Q: A tryptophan on one helix of the target, a Sel1 repeat family protein from Acinetobacter, lies against a 93-residue minibinder.

The target is: MIQNDLAAMLTKGIGTDKNPEKVLFWLNKAAEQNFPEAQYNLANAYRDGVVVQKNEEKALELYLKSAEQNLPEAQSNAAYIYANTYNDLEKEKFWFTKSYENGNAAAGEALKELNELSSN

The starting binder is: DLEKKRERRQAFLFGLVELLDLAEENGVDLSMKELIKLAQSLRSGKPSPDADEEIREFVKEFPEEVDDDDEDDDEKILAALTEFVKKKIERKQ

Predicted complex (target, then binder):
């Protein structure tokens, strides 16, 4: 699977010729050019502390830049941070709804779970 | 299929990273911004207004217009970008 998750590639330094630091360098440049997939992958690195020191605030900032460009994975990951770190149900629901509308079926399951908790 | 779309976007992004790393290793001065602009020009079939003659010719020689929604276009665009970078490296030698 050539789609290797950025976190997996950065963590393993996998049998690629790429230095993880160089991958991160070019990823930063792509994120600066507003490339939503780069912003999403860089956010994952900050969320998990892969090659960089873990920084959830930076991760959220990057997820939001990507989410504003309708990348559903970034929208869901922003929602998770609002849920788990900020306990912000309104923003959690907002971003899961956006993610679902953009094709992420798993976000629909998260919304269903939220509605069940509210009804009970 | 969202997972397949994600995989293709990832492959494209890391393909760009590989090309820029290759260019740097061979002394070719090429930025991520420039490479993304060329990719956009290849997708649209229209060189940017400030493109030099080399870029204009390269975009014209690109054999087919691509559909922005077609994920197979990323592979074609990346192959074209690879050829562009290789030509830059050859001229440096």
């Amino acid at each position: 699977m050539i789609q290797n998750d950025l976190a997996a590639m950065l963590t393993k330094g996998i049998g690629t010729d790429k230095n993880p630091e160089k991958v991160l360098f070019w990823l930063n440049k792509a994120a600066e050019q507003n490339f939503p997939e780069a912003q999403y992958n860089l956010a994952n690195a900050y969320r998990d502390g892969v090659v960089v020191q873990k920084n959830e605030e930076k991760a959220l900032e990057l997820y939001l830049k990507s989410a504003e460009q309708n990348l559903p994975e970034a929208q869901s990951n922003a929602a998770y941070i609002y849920a788990n770190t900020y306990n912000d149900l309104e923003k959690e629901k907002f971003w899961f709804t956006k993610s679902y509308e953009n094709g992420n079926a798993a976000a629909g399951e998260a919304l269903k779970e939220l509605n069940e908790l509210s009804s009970n | 299929d969202l997972e397949k779309k994600r995989e293709r976007r990832q492959a494209f992004l890391f393909g760009l990273v590989e090309l820029l790393d290759l260019a740097e290793e061979n002394g070719v001065d090429l930025s991520m911004k420039e490479l993304i602009k060329l990719a956009q020009s290849l997708r649209s079939g229209k060189p940017s207004p400030d493109a030099d003659e080399e870029i204009r010719e390269f975009v014209k020689e690109f054999p087919e217009e691509v559909d922005d929604d077609d994920e197979d276009d990323d592979e074609k665009i990346l192959a074209a970008l690879t050829e562009f970078v290789k030509k830059k490296i050859e001229r440096k030698q």

How do they meet?

A: The binder's first helix runs across target Trp26, Phe35 and Glu37, while its second covers the stretch from target Trp26 to Phe35. All structures and outcomes here are computed predictions, untested by experiment. Each design is compared with the baseline, the best binder so far.

Q: Binder Ile36, in the second helix, rests on target Gln33 and Phe35. Does I36V help or hurt?

A: It is predicted to hurt. Valine keeps target Phe35 but loses Gln33, probably because it is too short to span both.

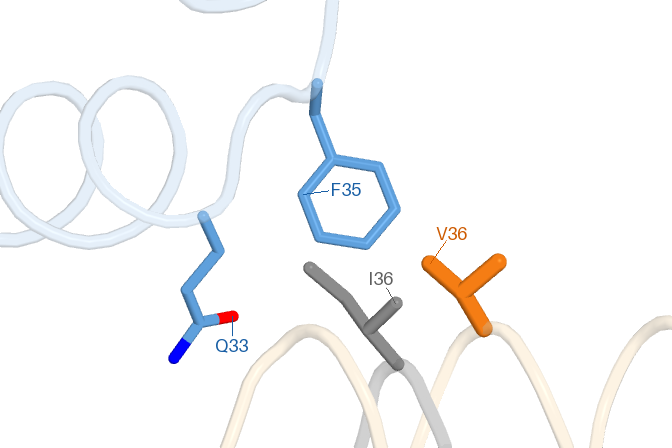
I36V beside target Gln33 and Phe35, with the old side chain gray, the new one orange and target residues blue. These views use one predicted model apiece and draw its polar contacts as dashes; the description keeps to bonds found in a majority of the models.

Q: Binder Gln10 hydrogen-bonds to target Asn41, and binder Asp21 pairs with target Lys22. What does Q10Y+D21Y+I36S do?

A: It greatly impairs predicted binding, and no reliable pose emerges. Losing two polar links and a hydrophobic contact could explain that, though the substitutions cannot be separated.

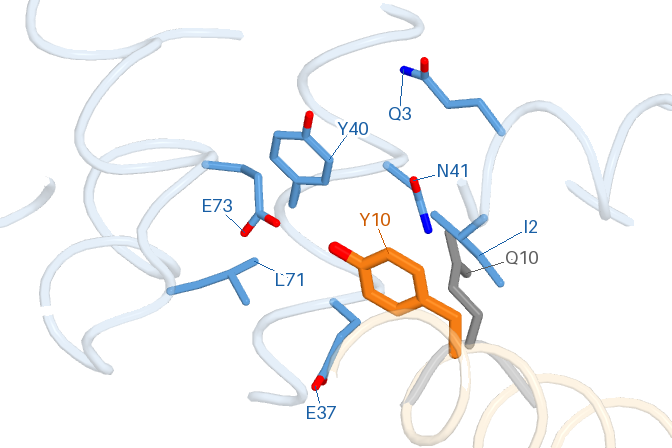
Q10Y with target Glu37, Tyr40 and Asn41.

Q: Binder Glu7 has no steady partner, and binder Lys33 lies against target Gln33. Is E7R+K33I better, worse or a tie?

A: Far worse, by prediction. The arginine forms a salt bridge with target Asp5 and the isoleucine keeps target Gln33, but packing on target Pro72, Glu37 and Phe35 thins elsewhere, perhaps outweighing the gain.

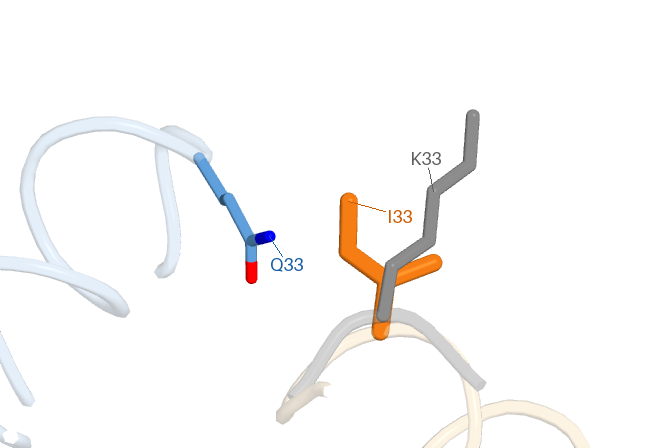
K33I beside target Gln33, with the old binder laid onto the new pose.

Q: Binder Val17 touches target Val23 and Trp26, and binder Met32 touches target Trp26, Lys29 and Ala30. Would E7Y+V17E+M32Y destabilise the complex?

A: Yes, likely severely. The binder's placement becomes uncertain. Burying glutamate's charge in a hydrophobic patch is one plausible cause.

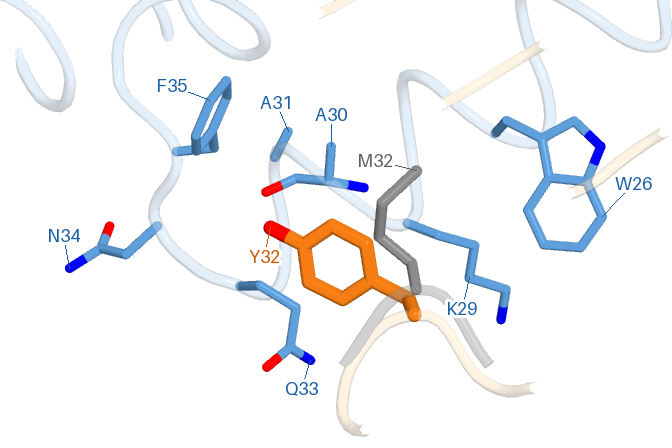
M32Y near target Trp26, Lys29 and Ala30, with the variant laid onto the earlier pose.

Q: Binder Leu2 sits on target Pro72 and Asn104, while binder Ala11 and Glu18 lack steady contacts. What's the likely effect of L2R+A11D+E18M?

A: Likely a large loss in binding. With no dependable structure to inspect, the loss of leucine's packing is only a possible reason.

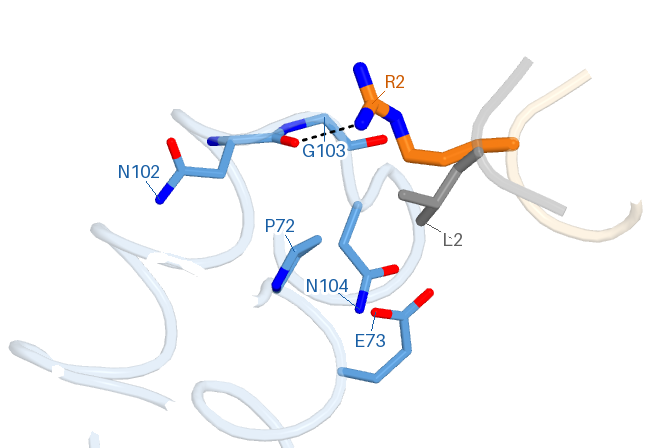
L2R with target Pro72, Glu73 and Asn104.

Q: Binder Arg9 forms salt bridges with target Glu37 and Glu73 and leans on target Leu71. Does R9Q+V17L help or hurt?

A: It is predicted to hurt badly. Glutamine hardly reaches target Glu37, leucine meets target Trp26 and Leu27, and the binder shifts. The missing salt bridges are a likely cause, though the leucine may contribute.

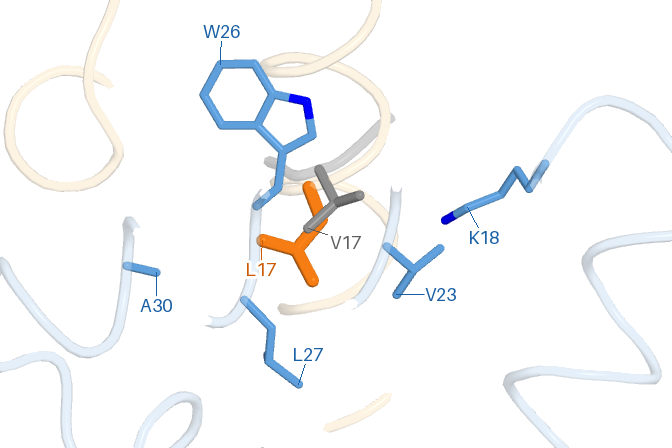
V17L with target Val23, Trp26 and Leu27.

Q: Binder Leu13 nestles among target Leu27, Phe35, Glu37 and Ala38. What does L2M+L13I do?

A: It sharply impairs modelled binding, leaving no trustworthy pose. Isoleucine branches nearer the backbone and may fit that pocket poorly, but its effect is not isolated.

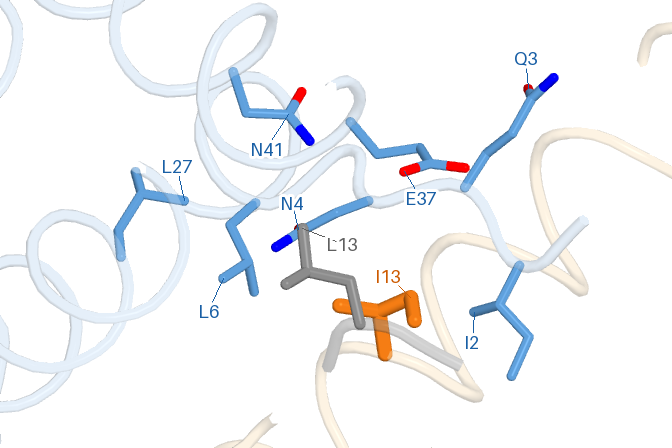
L13I with target Leu27, Glu37 and Asn41.

Q: Binder Val17 still touches target Val23 and Trp26, and Glu64, in a binder loop, has no steady contact. How would you tag V17I+E64K?

A: Better, by prediction, so it becomes the baseline. Isoleucine lies on target Trp26 and Leu27, while the lysine finds no partner. Fuller hydrophobic packing is the likelier reason, though a charge effect remains possible.

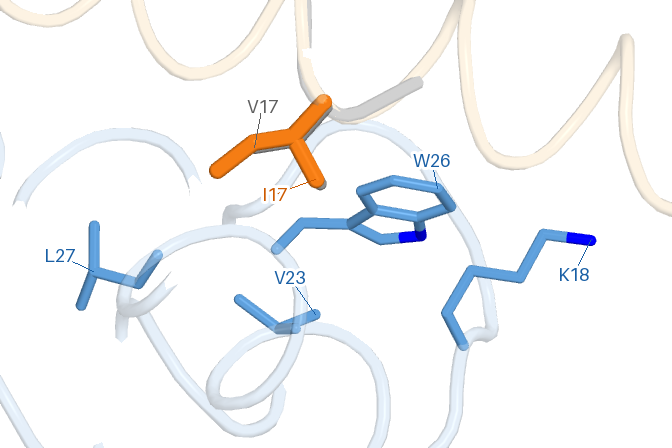
V17I with target Val23, Trp26 and Leu27.

Q: In this baseline, binder Arg6, Gln10 and Glu18 touch target Glu73, Met9 and Thr16 respectively. Would R6K+Q10H+E18Q destabilise the complex?

A: No, stability likely stays about the same, and the baseline stands. Lysine keeps target Glu73, histidine meets target Asp5, and glutamine has no steady contact. These positions seem to accept modest polar changes.

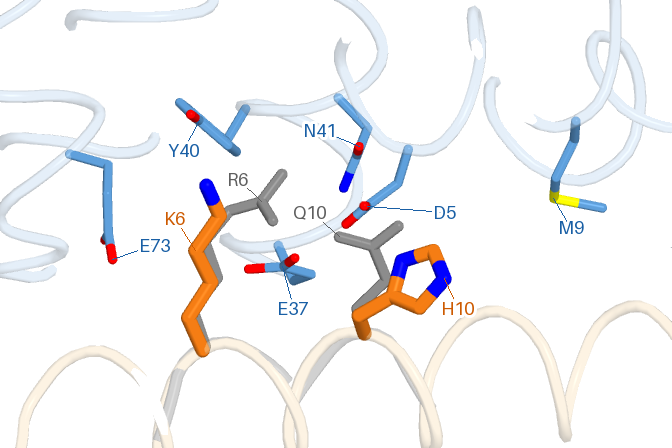
Q10H and R6K with target Asp5, Met9 and Glu73.

Q: What's the likely effect of K33Y, replacing the lysine that rests on target Gln33?

A: Likely a loss in binding. Tyrosine touches the same residue, so the contacts don't explain it.

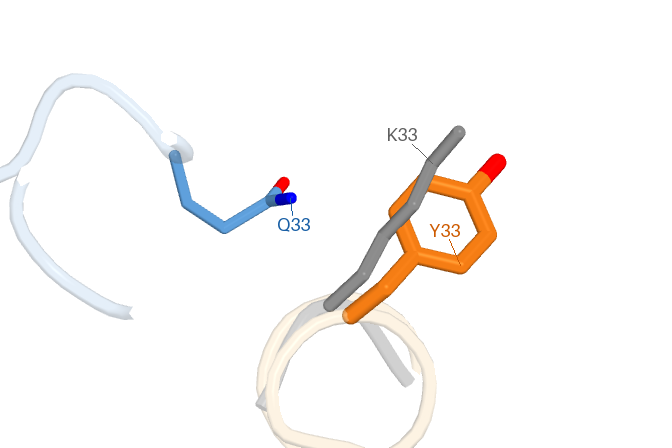
K33Y beside target Gln33.

Q: Binder Leu20 lies on target Trp26, and binder Asp21 now only grazes target Lys22 and Trp26. Does R6K+L20F+D21G help or hurt?

A: It is expected to hurt greatly, and no clear pose forms. R6K is tolerated in the earlier combination, so suspicion falls on phenylalanine crowding the tryptophan or glycine loosening the helix.

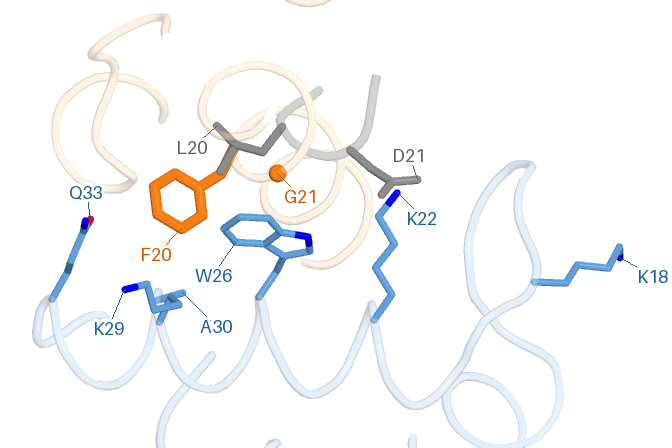
L20F and D21G with target Lys22, Trp26 and Lys29.

Q: What does L20M do, changing only that leucine on target Trp26?

A: It enhances predicted binding and joins the baseline. Methionine stays on the ring, and binder Leu13, Ile17 and Glu24 gain contacts with target Asn41, Val23 and Trp26 respectively. Its flexible, nonpolar chain may let the helix settle more closely.

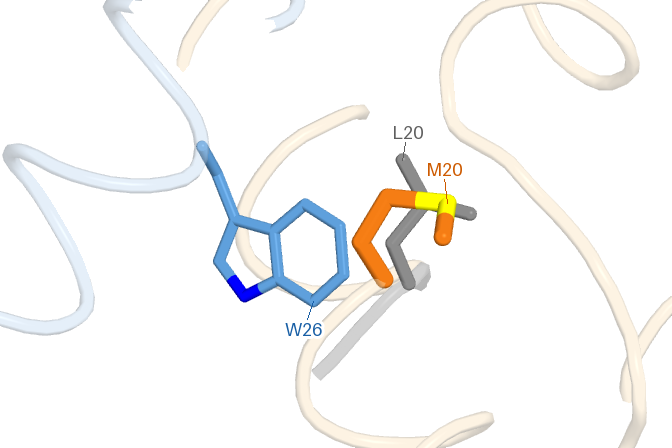
L20M beside target Trp26.

Q: Binder Arg9 bridges target Glu37 and Glu73, binder Glu25 pairs with target Lys18, and binder Lys33 touches target Gln33. Is R9S+E25D+K33T better, worse or a tie?

A: Far worse, as modelled. Serine hydrogen-bonds to target Glu37, aspartate pairs with target Lys22, and threonine hydrogen-bonds to target Gln33. These probably cannot replace a positive charge between two glutamates.

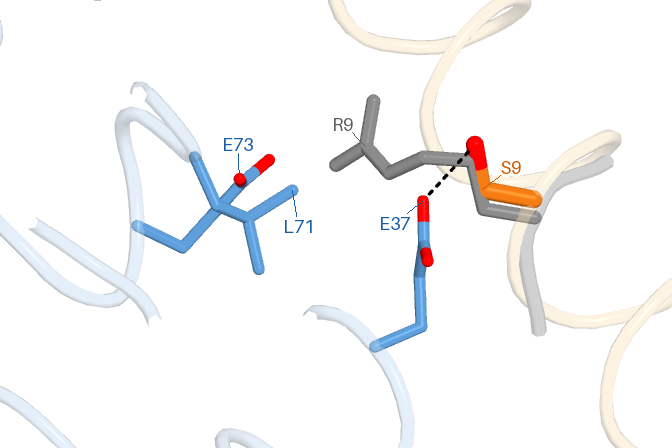
R9S with target Glu37, Leu71 and Glu73.

Q: Binder Phe14 contacts target Leu6 and Met9. Would F14Y destabilise the complex?

A: No, stability is likely much the same, so the baseline keeps phenylalanine. Tyrosine meets target Met9 and Lys12, suggesting either ring serves.

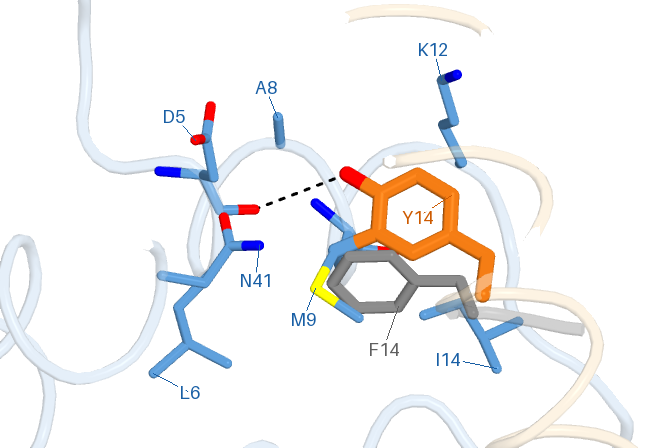
F14Y with target Leu6, Met9 and Lys12.

Q: The pocket around binder Leu13 now includes target Asn41 alongside Leu27, Phe35, Glu37 and Ala38. What's the likely effect of L13H?

A: Likely a large loss. Histidine hydrogen-bonds to target Asn41 but loses target Leu27. That bond probably cannot repay burying a polar ring.

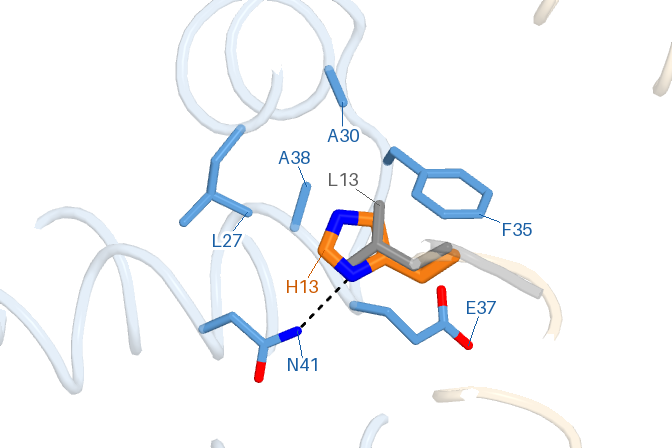
L13H among target Leu27, Phe35, Ala38 and Asn41.

Q: Does E25K, reversing the charge paired with target Lys18, help or hurt?

A: Neither, by prediction, and it is not kept. The salt bridge disappears and lysine just brushes target Asp17, so that pairing appears dispensable.

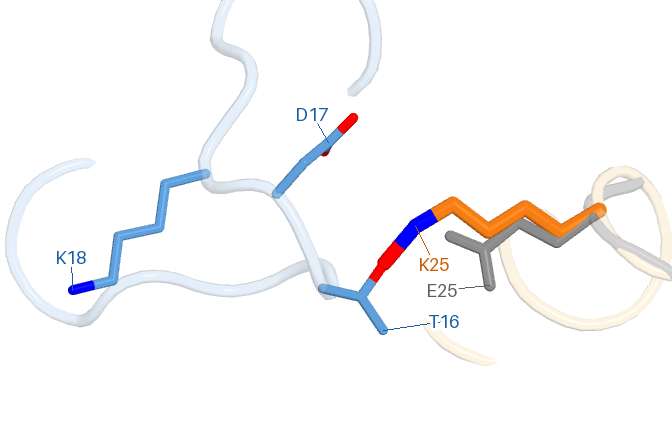
E25K with target Asp17 and Lys18.

Q: Binder Glu18 now skims target Gly15. What does E18K do?

A: It leaves computed binding essentially unchanged, and the baseline stays. Lysine skims the same loop residue, probably too lightly for charge to matter.

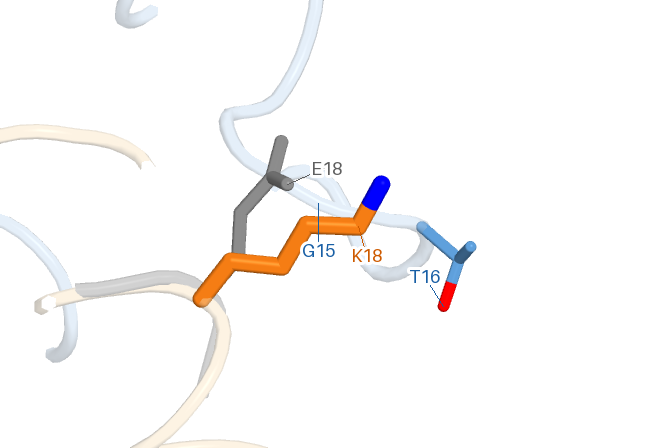
E18K with target Gly15 and Thr16.

Q: Binder Leu2 rests on target Pro72 and Asn104, binder Glu18 is near target Gly15, and binder Ala39 has no steady contact. How would you tag L2Y+E18Y+A39Q?

A: Better, by prediction, and all three carry forward. Binder Tyr2 covers target Pro72, Gly103 and Asn104 and hydrogen-bonds to target Glu73. Binder Tyr18 only grazes target Ile14 and Gly15, as binder Gln39 does target Phe35. The contacts point to L2Y, but no design isolates it.

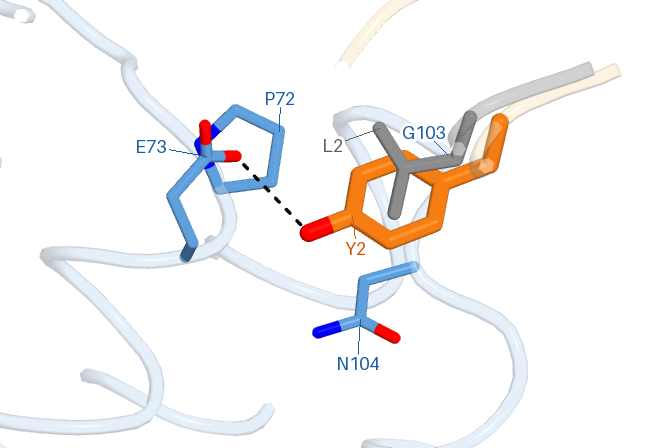
L2Y with target Pro72, Glu73, Gly103 and Asn104.

Q: Binder Met20 lies on target Trp26. Would M20R destabilise the complex?

A: Yes, likely by a lot, and the binder has no convincing placement. Arginine can stack on tryptophan, but here its charge may sit badly near target Lys22 and Lys29.

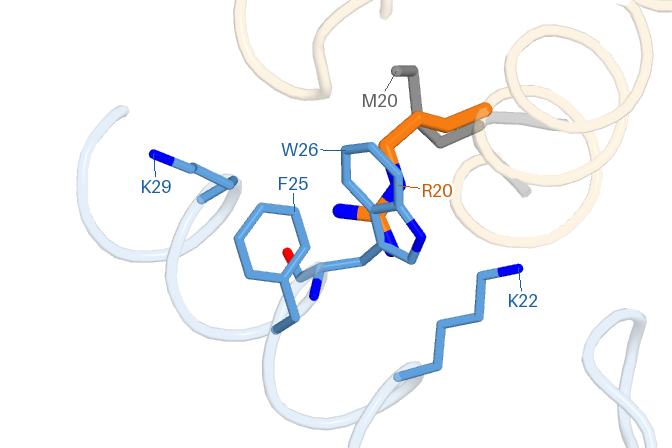
M20R near target Lys22, Trp26 and Lys29, with the variant laid onto the earlier pose.

Q: Which design is best overall?

A: The one carrying L2Y+V17I+E18Y+L20M+A39Q+E64K. It is predicted to bind far better than the start, with a confidently modelled interface.

Its sequence is: DYEKKRERRQAFLFGLIYLMDLAEENGVDLSMKELIKLQQSLRSGKPSPDADEEIREFVKEFPKEVDDDDEDDDEKILAALTEFVKKKIERKQ

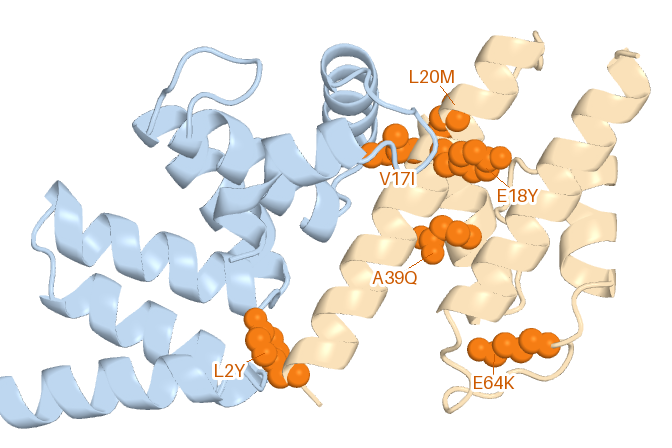
The final complex, with the target pale blue, the binder pale orange and side chains that differ from the start as orange spheres.

Q: What does this target want from a binder?

A: The predictions favor a hydrophobic stripe on the binder's first helix: Leu13 in the pocket by target Leu27 and Phe35, then binder Ile17 and Met20 against target Trp26. They also favor binder Arg9 between target Glu37 and Glu73, and probably binder Tyr2 over target Pro72. On the binder's second helix, they prefer Ile36 spanning target Gln33 and Phe35, with lysine kept at position 33.

Binder positions 14, 18 and 25 tolerate the single substitutions tried. The predictions argue against polar or charged residues in the stripe, shortening position 36 and, on the evidence of combined substitutions, removing the charge at position 9.